Reshaping a nanobody against an Endozoicomonas cupin protein

The surface this nanobody covers is a patch of beta strands and adjoining loops, together with a stretch near the C-terminus, on a cupin domain-containing protein from Endozoicomonas. It offers hydrophobic side chains, exposed backbone and a few charges. Every structure and every effect on binding described here is computed rather than measured.

Target sequence: MNDIQAEELLLTSTSWDGSLLPEYGSGQPEVEVVKIVVPPSGQVSLHTHPVINAGIILSGELVFQSEDGRKEVHLLEGEAYADVVNQWHKGFNPGHRPTVILIFHAGLKGKPLAIKQS

Starting nanobody: EVQLVESGGGLVQPGGSLRLSCAASGSSYTFIIMAWYRQAPGKGRELVAGISLGGSAYYADSVKGRFTISRDNAKNTLYLQMNSLRPEDTAVYYCAFDLLVYLPGEPSDYWGQGTLVTVSS

The predicted pose of the binder on its target:
């Protein structure tokens, strides 16, 4: 148990739907790490991110869907992902346990991290 | 039942200031986004400013440098300090509080009824 180990969980230039991630924005960085709990049958509301963001499923499972439902990904415990940027998406917890997600937003000061459809 | 109640609107001369407040009652929810929108007569509703749970704020270009959004998470209350007001800021101002995560059959967002701000000589 004394060896230092590293495991690469994600290396990608594309989001979960296969679209190319945008270039990094310019300006003062403002990073956010947030932990979100989605109860069984819980929904993730339709939203978009104007900044690059990635997450990991710490416990449970989650489905992300494009706005029209034609693209989706089913994320299982221990899996990391890059989320879509400047595209509307939604999600839900299909399982019987709470889903715990850790999310990193590579934000820019003065720019929203997420936008809900008005 | 969650209710959002705006206050602080009124009549003010150009160059003046107002402070809007919006409080959520009947709720222990943690709202991940709180925002101000406005609707001028005959126009669509537009975003004015928003603020994340952690205090990351963003503004429409038309109000940057003049308006300041803030929130008090312990009171579930949102504020908008409006300085250097102009006639084109005249509108009904609405607050909106968002849950990112919600249960089926419940709303994911909540809206106030609006408070009128009139900027005129």
């Amino acid at each position: 148990m004394n060896d230092i180990q590293a495991e690469e969980l994600l290396l990608t230039s594309t989001s979960w739907d296969g679209s190319l991630l945008p270039e990094y924005g310019s300006g003062q960085p403002e990073v956010e790490v947030v932990k979100i709990v989605v109860p069984p049958s819980g929904q993730v509301s339709l939203h978009t991110h104007p900044v690059i963001n990635a997450g990991i499923i710490l416990s449970g499972e989650l489905v992300f869907q494009s706005e029209d439902g034609r693209k989706e990904v089913h994320l299982l415990e221990g899996e990391a992902y890059a989320d879509v940027v400047n595209q509307w998406h939604k999600g839900f917890n299909p399982g019987h346990r709470p889903t715990v997600i850790l999310i990193f937003h590579a934000g820019l000061k003065g720019k929203p991290l997420a936008i809900k459809q008005s | 039942e969650v209710q959002l109640v705006e206050s602080g609107g009124g009549l003010v001369q150009p160059g003046g200031s107002l402070r809007l407040s919006c409080a959520a009652s009947g709720s222990s929810y943690t709202f991940i986004i709180m925002a101000w929108y406005r609707q001028a007569p005959g126009k669509g509703r537009e975003l004015v400013a928003g603020i994340s749970l952690g205090g990351s704020a963003y503004y429409a270009d038309s109000v940057k440098g003049r308006f300041t959004i803030s929130r008090d998470n312990a009171k579930n209350t949102l504020y908008l300090q409006m300085n250097s007001l102009r006639p084109e800021d005249t509108a009904v101002y609405y607050c909106a509080f968002d849950l990112l995560v919600y249960l089926p059959g419940e709303p994911s967002d909540y809206w106030g009824q609006g408070t009128l701000v009139t900027v005129s000589s």

Residues are numbered sequentially along each chain, not by an antibody scheme. At the start, the binder's CDR3 loop lays L100 through P104 across the target between V38 and H47, while binder D98 and S108 meet target K116. From CDR1, I33 rests on target A114, and from CDR2, S56 and Y58 reach target E30 and P112. Each round makes one or more substitutions in the running best, initially this starting nanobody.

Round 1 makes Y58F in CDR2, where the tyrosine lies against target P112. Predicted affinity falls sharply, and the substitution is dropped. The variant cannot be placed reliably on the target. Only a hydroxyl is removed, which suggests that this group matters, though the tyrosine's contacts do not show why.

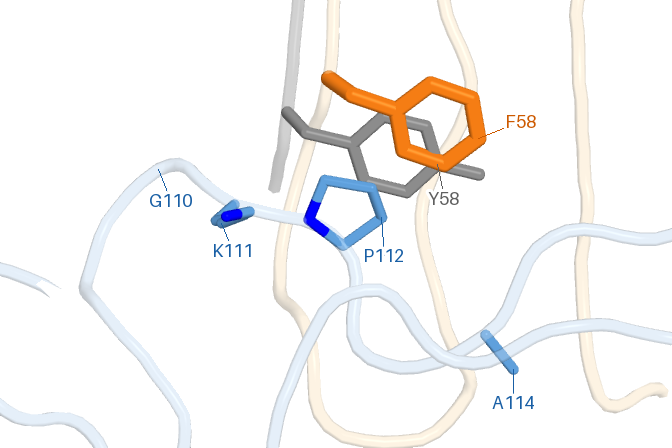
Y58F beside target K111, P112 and A114, with the old side chain gray, the new one orange and target residues blue. These views use one predicted model apiece and draw its polar contacts as dashes; the text goes by what most predictions agree on, which may be fewer bonds.

Round 2 tries P104Y, replacing a CDR3 proline that sits against target S41 and Q43. The modelled interaction gets much weaker, and no dependable pose emerges. Proline restricts the backbone, so tyrosine may loosen the loop as well as crowd the site.

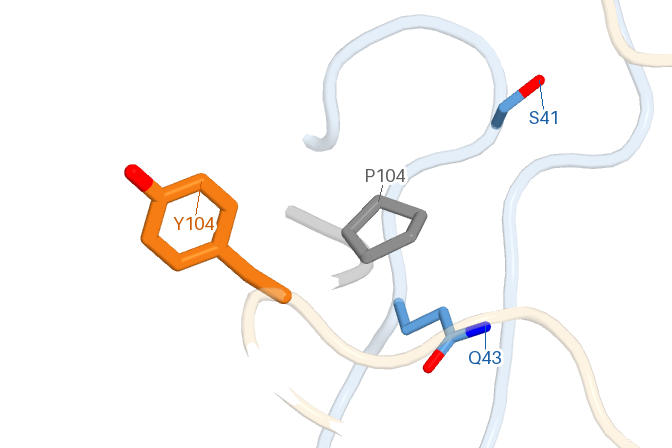
P104Y with target S41 and Q43.

Round 3 returns to the tyrosine on target P112 with Y58L. The variant is far inferior by the score, and its placement is uncertain. Since neither leucine nor phenylalanine stands in for tyrosine, hydrophobic character alone seems insufficient here.

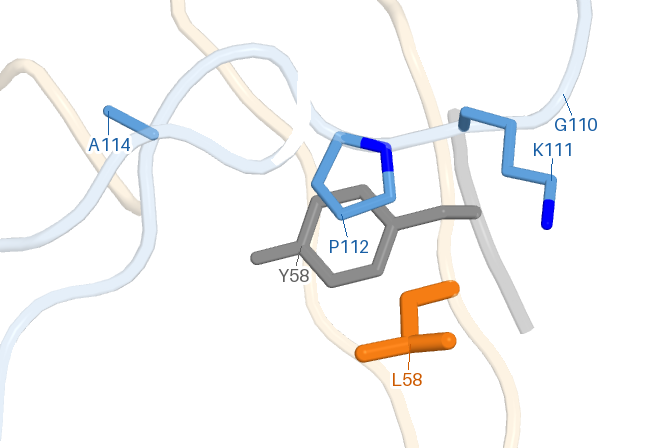
Y58L with target K111, P112 and A114.

In round 4, P104Q puts a flexible polar side chain where proline meets target S41 and Q43. Predicted affinity falls, though less than with tyrosine, and the starting design remains the running best. Again there is no trustworthy pose. That such different replacements both lose points to a role for proline's compact, rigid ring.

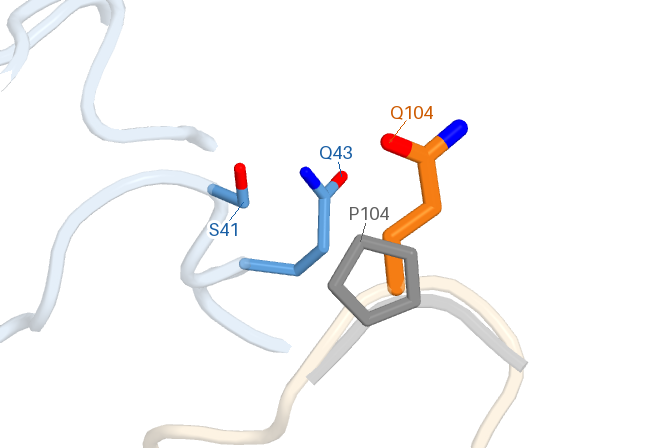
P104Q with target S41 and Q43.

Round 5 pairs I32L in CDR1 with V101F in CDR3. The isoleucine has no lasting target contact, and the valine leans on target V38. Predicted affinity rises, and both substitutions enter the running best. L32 grazes target I36, while F101 spreads over target I36, V38 and V44. Elsewhere, binder D109 gains a salt bridge to target K116, binder L100 leaves target V44, and binder S108 loses its backbone hydrogen bond to target K116. Fuller coverage of the hydrophobic patch is a plausible reason, but the two substitutions cannot be credited separately.

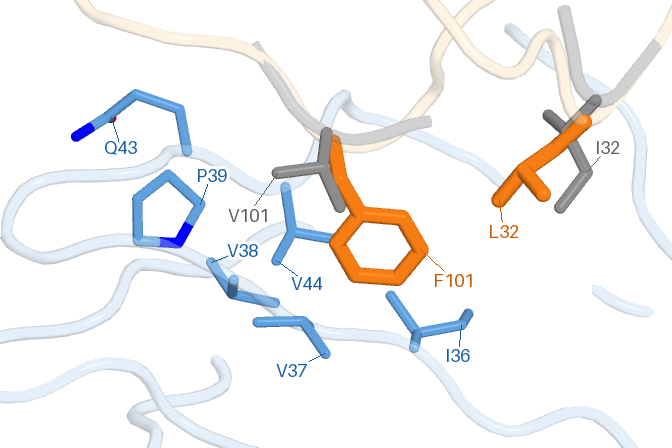
V101F and I32L with target I36, V38 and V44.

Round 6 makes Y29S at a CDR1 position with no regular partner on the target. The result is superior by the score and becomes the running best. Serine has no such partner either, so the contacts leave the gain unexplained.

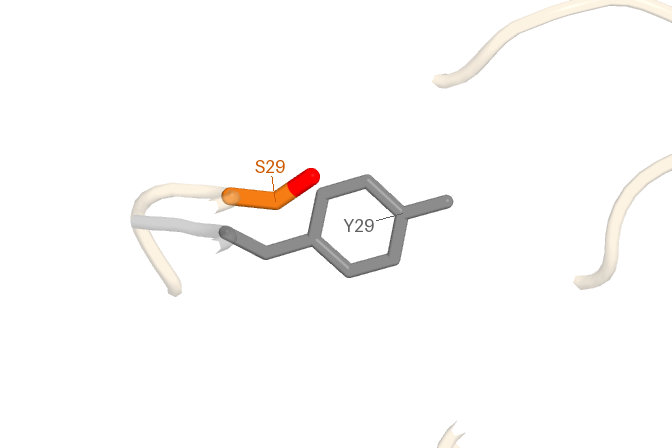
Y29S, with no target residue near enough to draw.

Round 7, L103G, removes the CDR3 side chain that covers target P39. The modelled interaction gets far weaker, and leucine stays. No convincing complex forms in the model. Glycine offers little packing surface and frees the backbone, either of which could unsettle the loop.

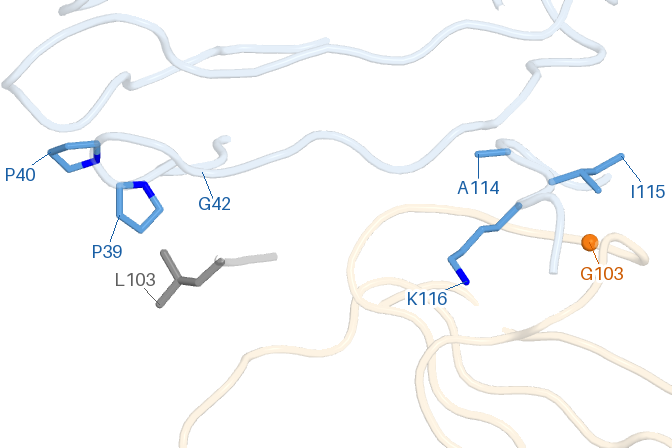
L103G laid onto the earlier design's pose, near target P39, P40 and G42.

Round 8 combines L53Y and Y59H in CDR2. The leucine only brushes target V34, and Y59 makes no consistent target contact. Predicted affinity falls, so neither is kept. Neither new residue engages the target steadily. Losing the light touch on target V34 might contribute, but the contacts explain little.

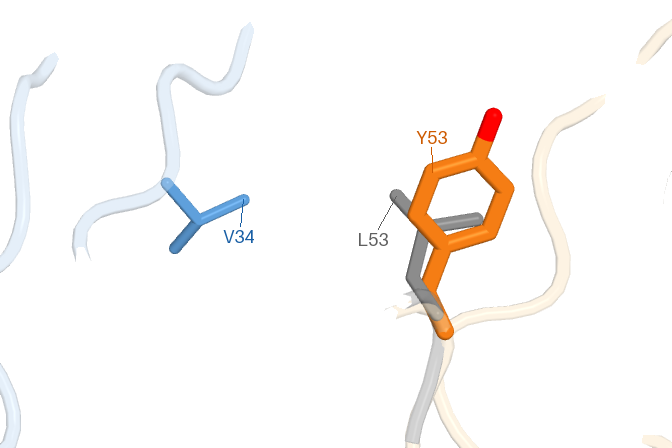
L53Y with target V34.

Round 9 changes the same leucine near target V34 with L53R and adds S56L, where the serine hydrogen-bonds to target E30. By the score the pair is far inferior, and it yields no reliable pose. A leucine side chain cannot make that hydrogen bond and would be a poor neighbor for a carboxylate, although the long, charged arginine could also be responsible.

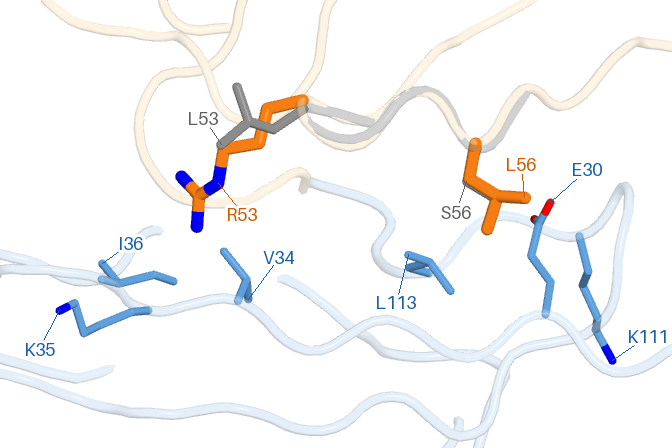
S56L and L53R laid onto the earlier design's pose, near target E30, V34 and L113.

Round 10 brings together M34K, at a CDR1 residue without steady target contact, and F101Y, at the ring covering target I36, V38 and V44. Predicted affinity falls steeply, and the pair is discarded. The binder's position becomes uncertain. Burying a hydroxyl in a hydrophobic patch may be costly, and so may placing a charge at a position that usually points into the nanobody's core.

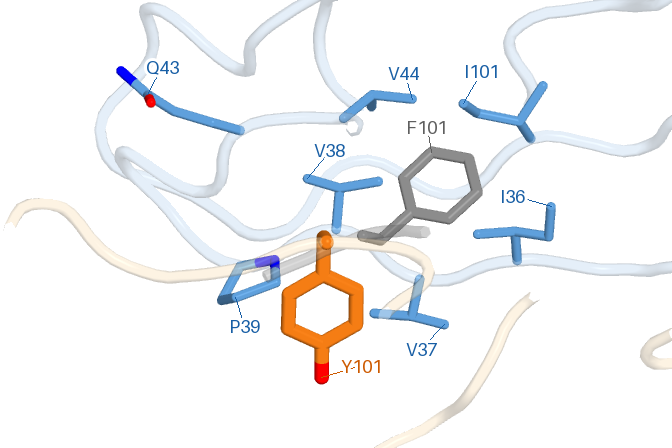
F101Y with target I36, V38 and V44.

Round 11 joins G54D, at a CDR2 glycine that skims target E32, to P104Y, at the proline on target S41 and Q43. The modelled interaction is much weaker, with no credible pose. Aspartate might repel target E32, but P104Y has already done badly alone, so G54D cannot be judged.

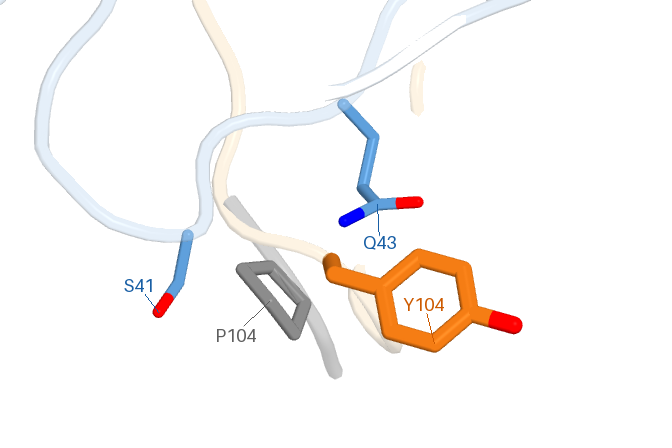
P104Y laid onto the earlier design's pose, with target S41 and Q43.

Round 12 makes Y102F and L103N in CDR3. The tyrosine shares a backbone-to-backbone hydrogen bond with target Q43 and lies against target Q43 and S45, while the leucine covers target P39. Predicted affinity is essentially unchanged, and the running best stands. F102 keeps the tyrosine's contacts, and N103 only just reaches target P39. The hydroxyl at 102 looks dispensable, and the tolerance of asparagine hints that glycine's trouble at 103 comes partly from flexibility.

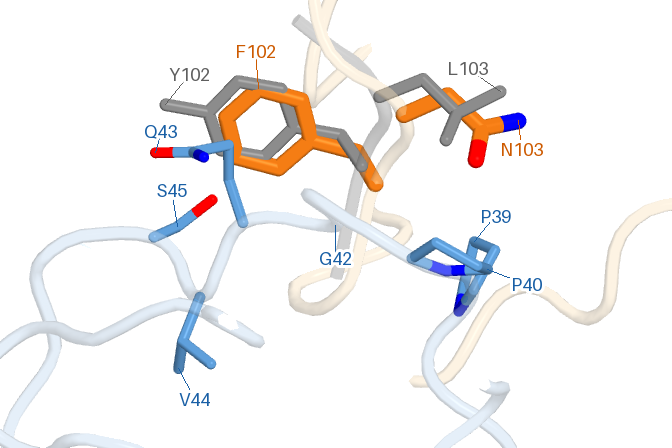
Y102F and L103N with target P39, Q43 and S45.

Round 13 couples S28T, at a CDR1 position with no stable target contact, with D98L, at a CDR3 aspartate that lies against target K116 and forms a salt bridge with it. The modelled interaction gets stronger, and both substitutions are carried forward. L98 gives up the salt bridge but keeps the packing, and the backbone of binder L99 gains hydrogen bonds to target S45 and K116. Leucine may suit the lysine's hydrocarbon stem while binder D109 answers its charge, although a contribution from T28 cannot be excluded.

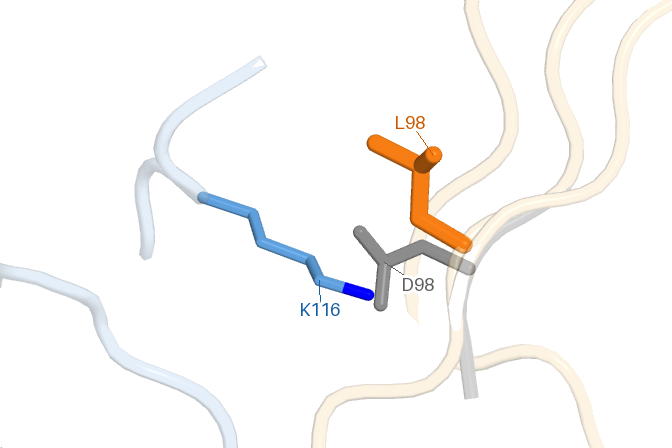
D98L with target K116.

Round 14 tries S52T in CDR2 and S108Y in CDR3. S52 lightly touches target E32 and L113, and in the running best S108 hydrogen-bonds to target K116 through its side chain and, once more, its backbone. The variant is far inferior by the score and is set aside. T52 settles against target L113, while Y108 retains only the backbone bond. Losing serine's side-chain bond may be the cost, though threonine's extra methyl could also strain the fit.

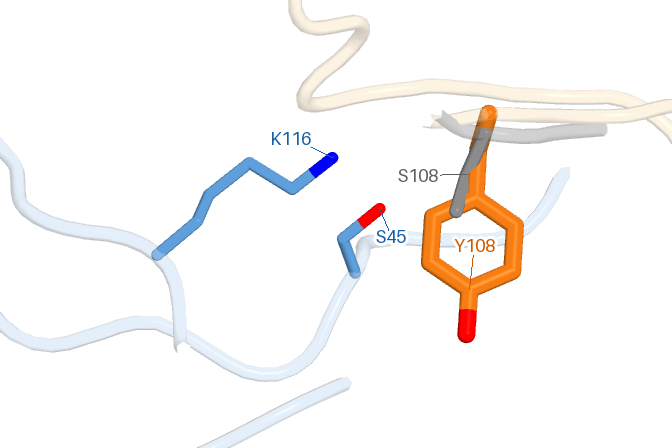
S108Y with target S45 and K116.

Round 15 makes S29F, where serine has no steady partner, and L98D, where leucine lies along target K116. There is a large fall in predicted affinity, and neither is retained. F29 finds no lasting contact. D98 restores the salt bridge, but binder L99 loses its backbone hydrogen bond to target K116. A salt bridge need not repay the cost of taking a charge out of water. The return of an aromatic ring at 29 may also hurt, given round 6.

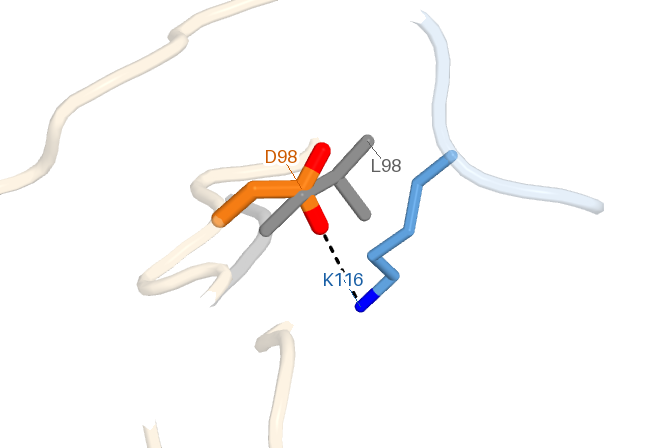
L98D with target K116.

Round 16 applies S52D and S108L to the serines that, respectively, graze target E32 and L113 and hydrogen-bond to target K116. The modelled interaction weakens greatly, and both serines stay. With no dependable pose, the reasons are tentative: aspartate brings a like charge near target E32, and leucine has no side-chain group to bond with the lysine.

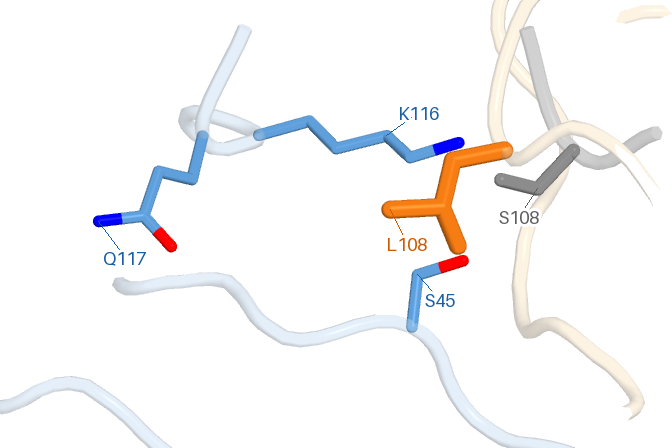
S108L laid onto the earlier design's pose, near target S45, K116 and Q117.

Round 17, D109W, replaces the CDR3 aspartate that forms a salt bridge with target K116. Predicted affinity falls a long way, and the variant cannot be positioned with confidence. Tryptophan removes the lysine's remaining charge partner and adds considerable bulk, and either could account for the loss.

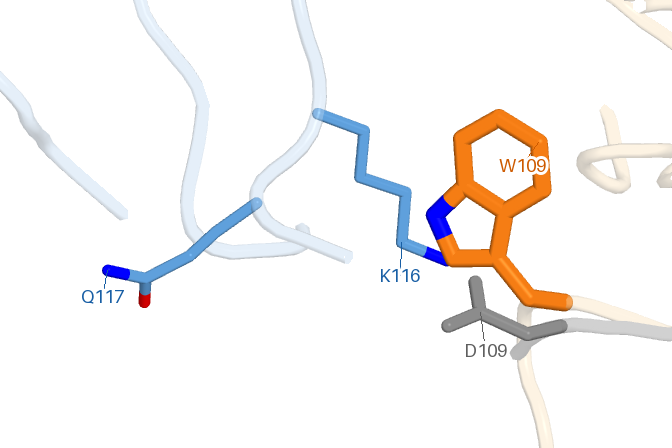
D109W laid onto the earlier design's pose, near target K116 and Q117.

Round 18 makes Y102P, at the residue that pairs its backbone with target Q43 and rests on target Q43 and S45. This is far inferior by the score, with no well-defined pose. Proline lacks a backbone NH and bends the chain, so it probably disrupts the pairing that phenylalanine preserves, besides removing the aromatic ring.

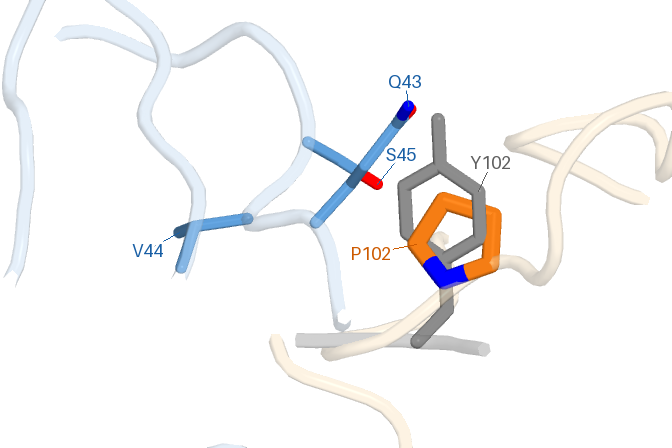
Y102P with target Q43, V44 and S45.

Round 19 combines F101V, at the ring over target I36, V38 and V44, with S108D, at the serine bonded to target K116. The modelled interaction holds about level, and the running best is unchanged. V101 covers only target V38. D108 keeps the backbone bond to target K116, forms a salt bridge with it and hydrogen-bonds to target S45. A polar gain may be offsetting lost packing, but neither substitution is tested alone.

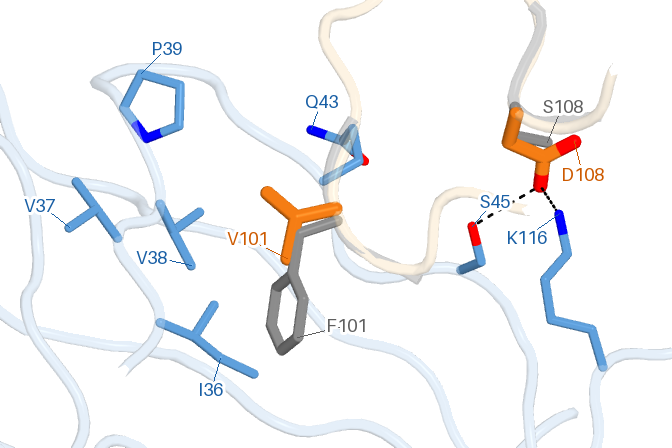
F101V and S108D with target I36, V38, S45 and K116.

The best design overall is the one from round 13, carrying S28T, Y29S, I32L, D98L and V101F. Its predicted affinity is far above that of the start, and its interface is modelled with moderate confidence.

Final nanobody: EVQLVESGGGLVQPGGSLRLSCAASGSTSTFLIMAWYRQAPGKGRELVAGISLGGSAYYADSVKGRFTISRDNAKNTLYLQMNSLRPEDTAVYYCAFLLLFYLPGEPSDYWGQGTLVTVSS

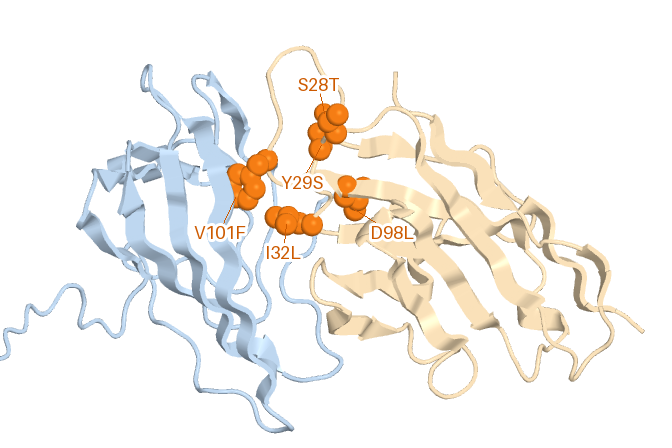
The whole final complex, with the target pale blue, the binder pale orange and the side chains that differ from the start as orange spheres.

The predictions favor a binder whose CDR3 pairs its backbone with target Q43 and S45, through binder positions 102 and 100. They favor a large nonpolar side chain at 101 over target I36, V38 and V44, although phenylalanine there is only ever tested alongside another change. Position 102 accepts tyrosine or phenylalanine but not proline, 103 tolerates leucine or asparagine but not glycine, and 104 does best with proline.

Around target K116, the favored arrangement is leucine at binder position 98, backbone hydrogen bonding from 99, a small polar side chain at 108 and aspartate at 109. Variants with bulky residues at 108 or 109 all fare badly. Outside CDR3, the predictions favor tyrosine at 58 against target K111 and P112, and serine over an aromatic residue at 29, while binder I33 on target A114 remains untested. On the weaker evidence of paired substitutions, they also favor keeping binder S56 for target E30, and avoiding acidic residues near target E32, a hydroxyl on the ring at 101 and a charge at binder position 34.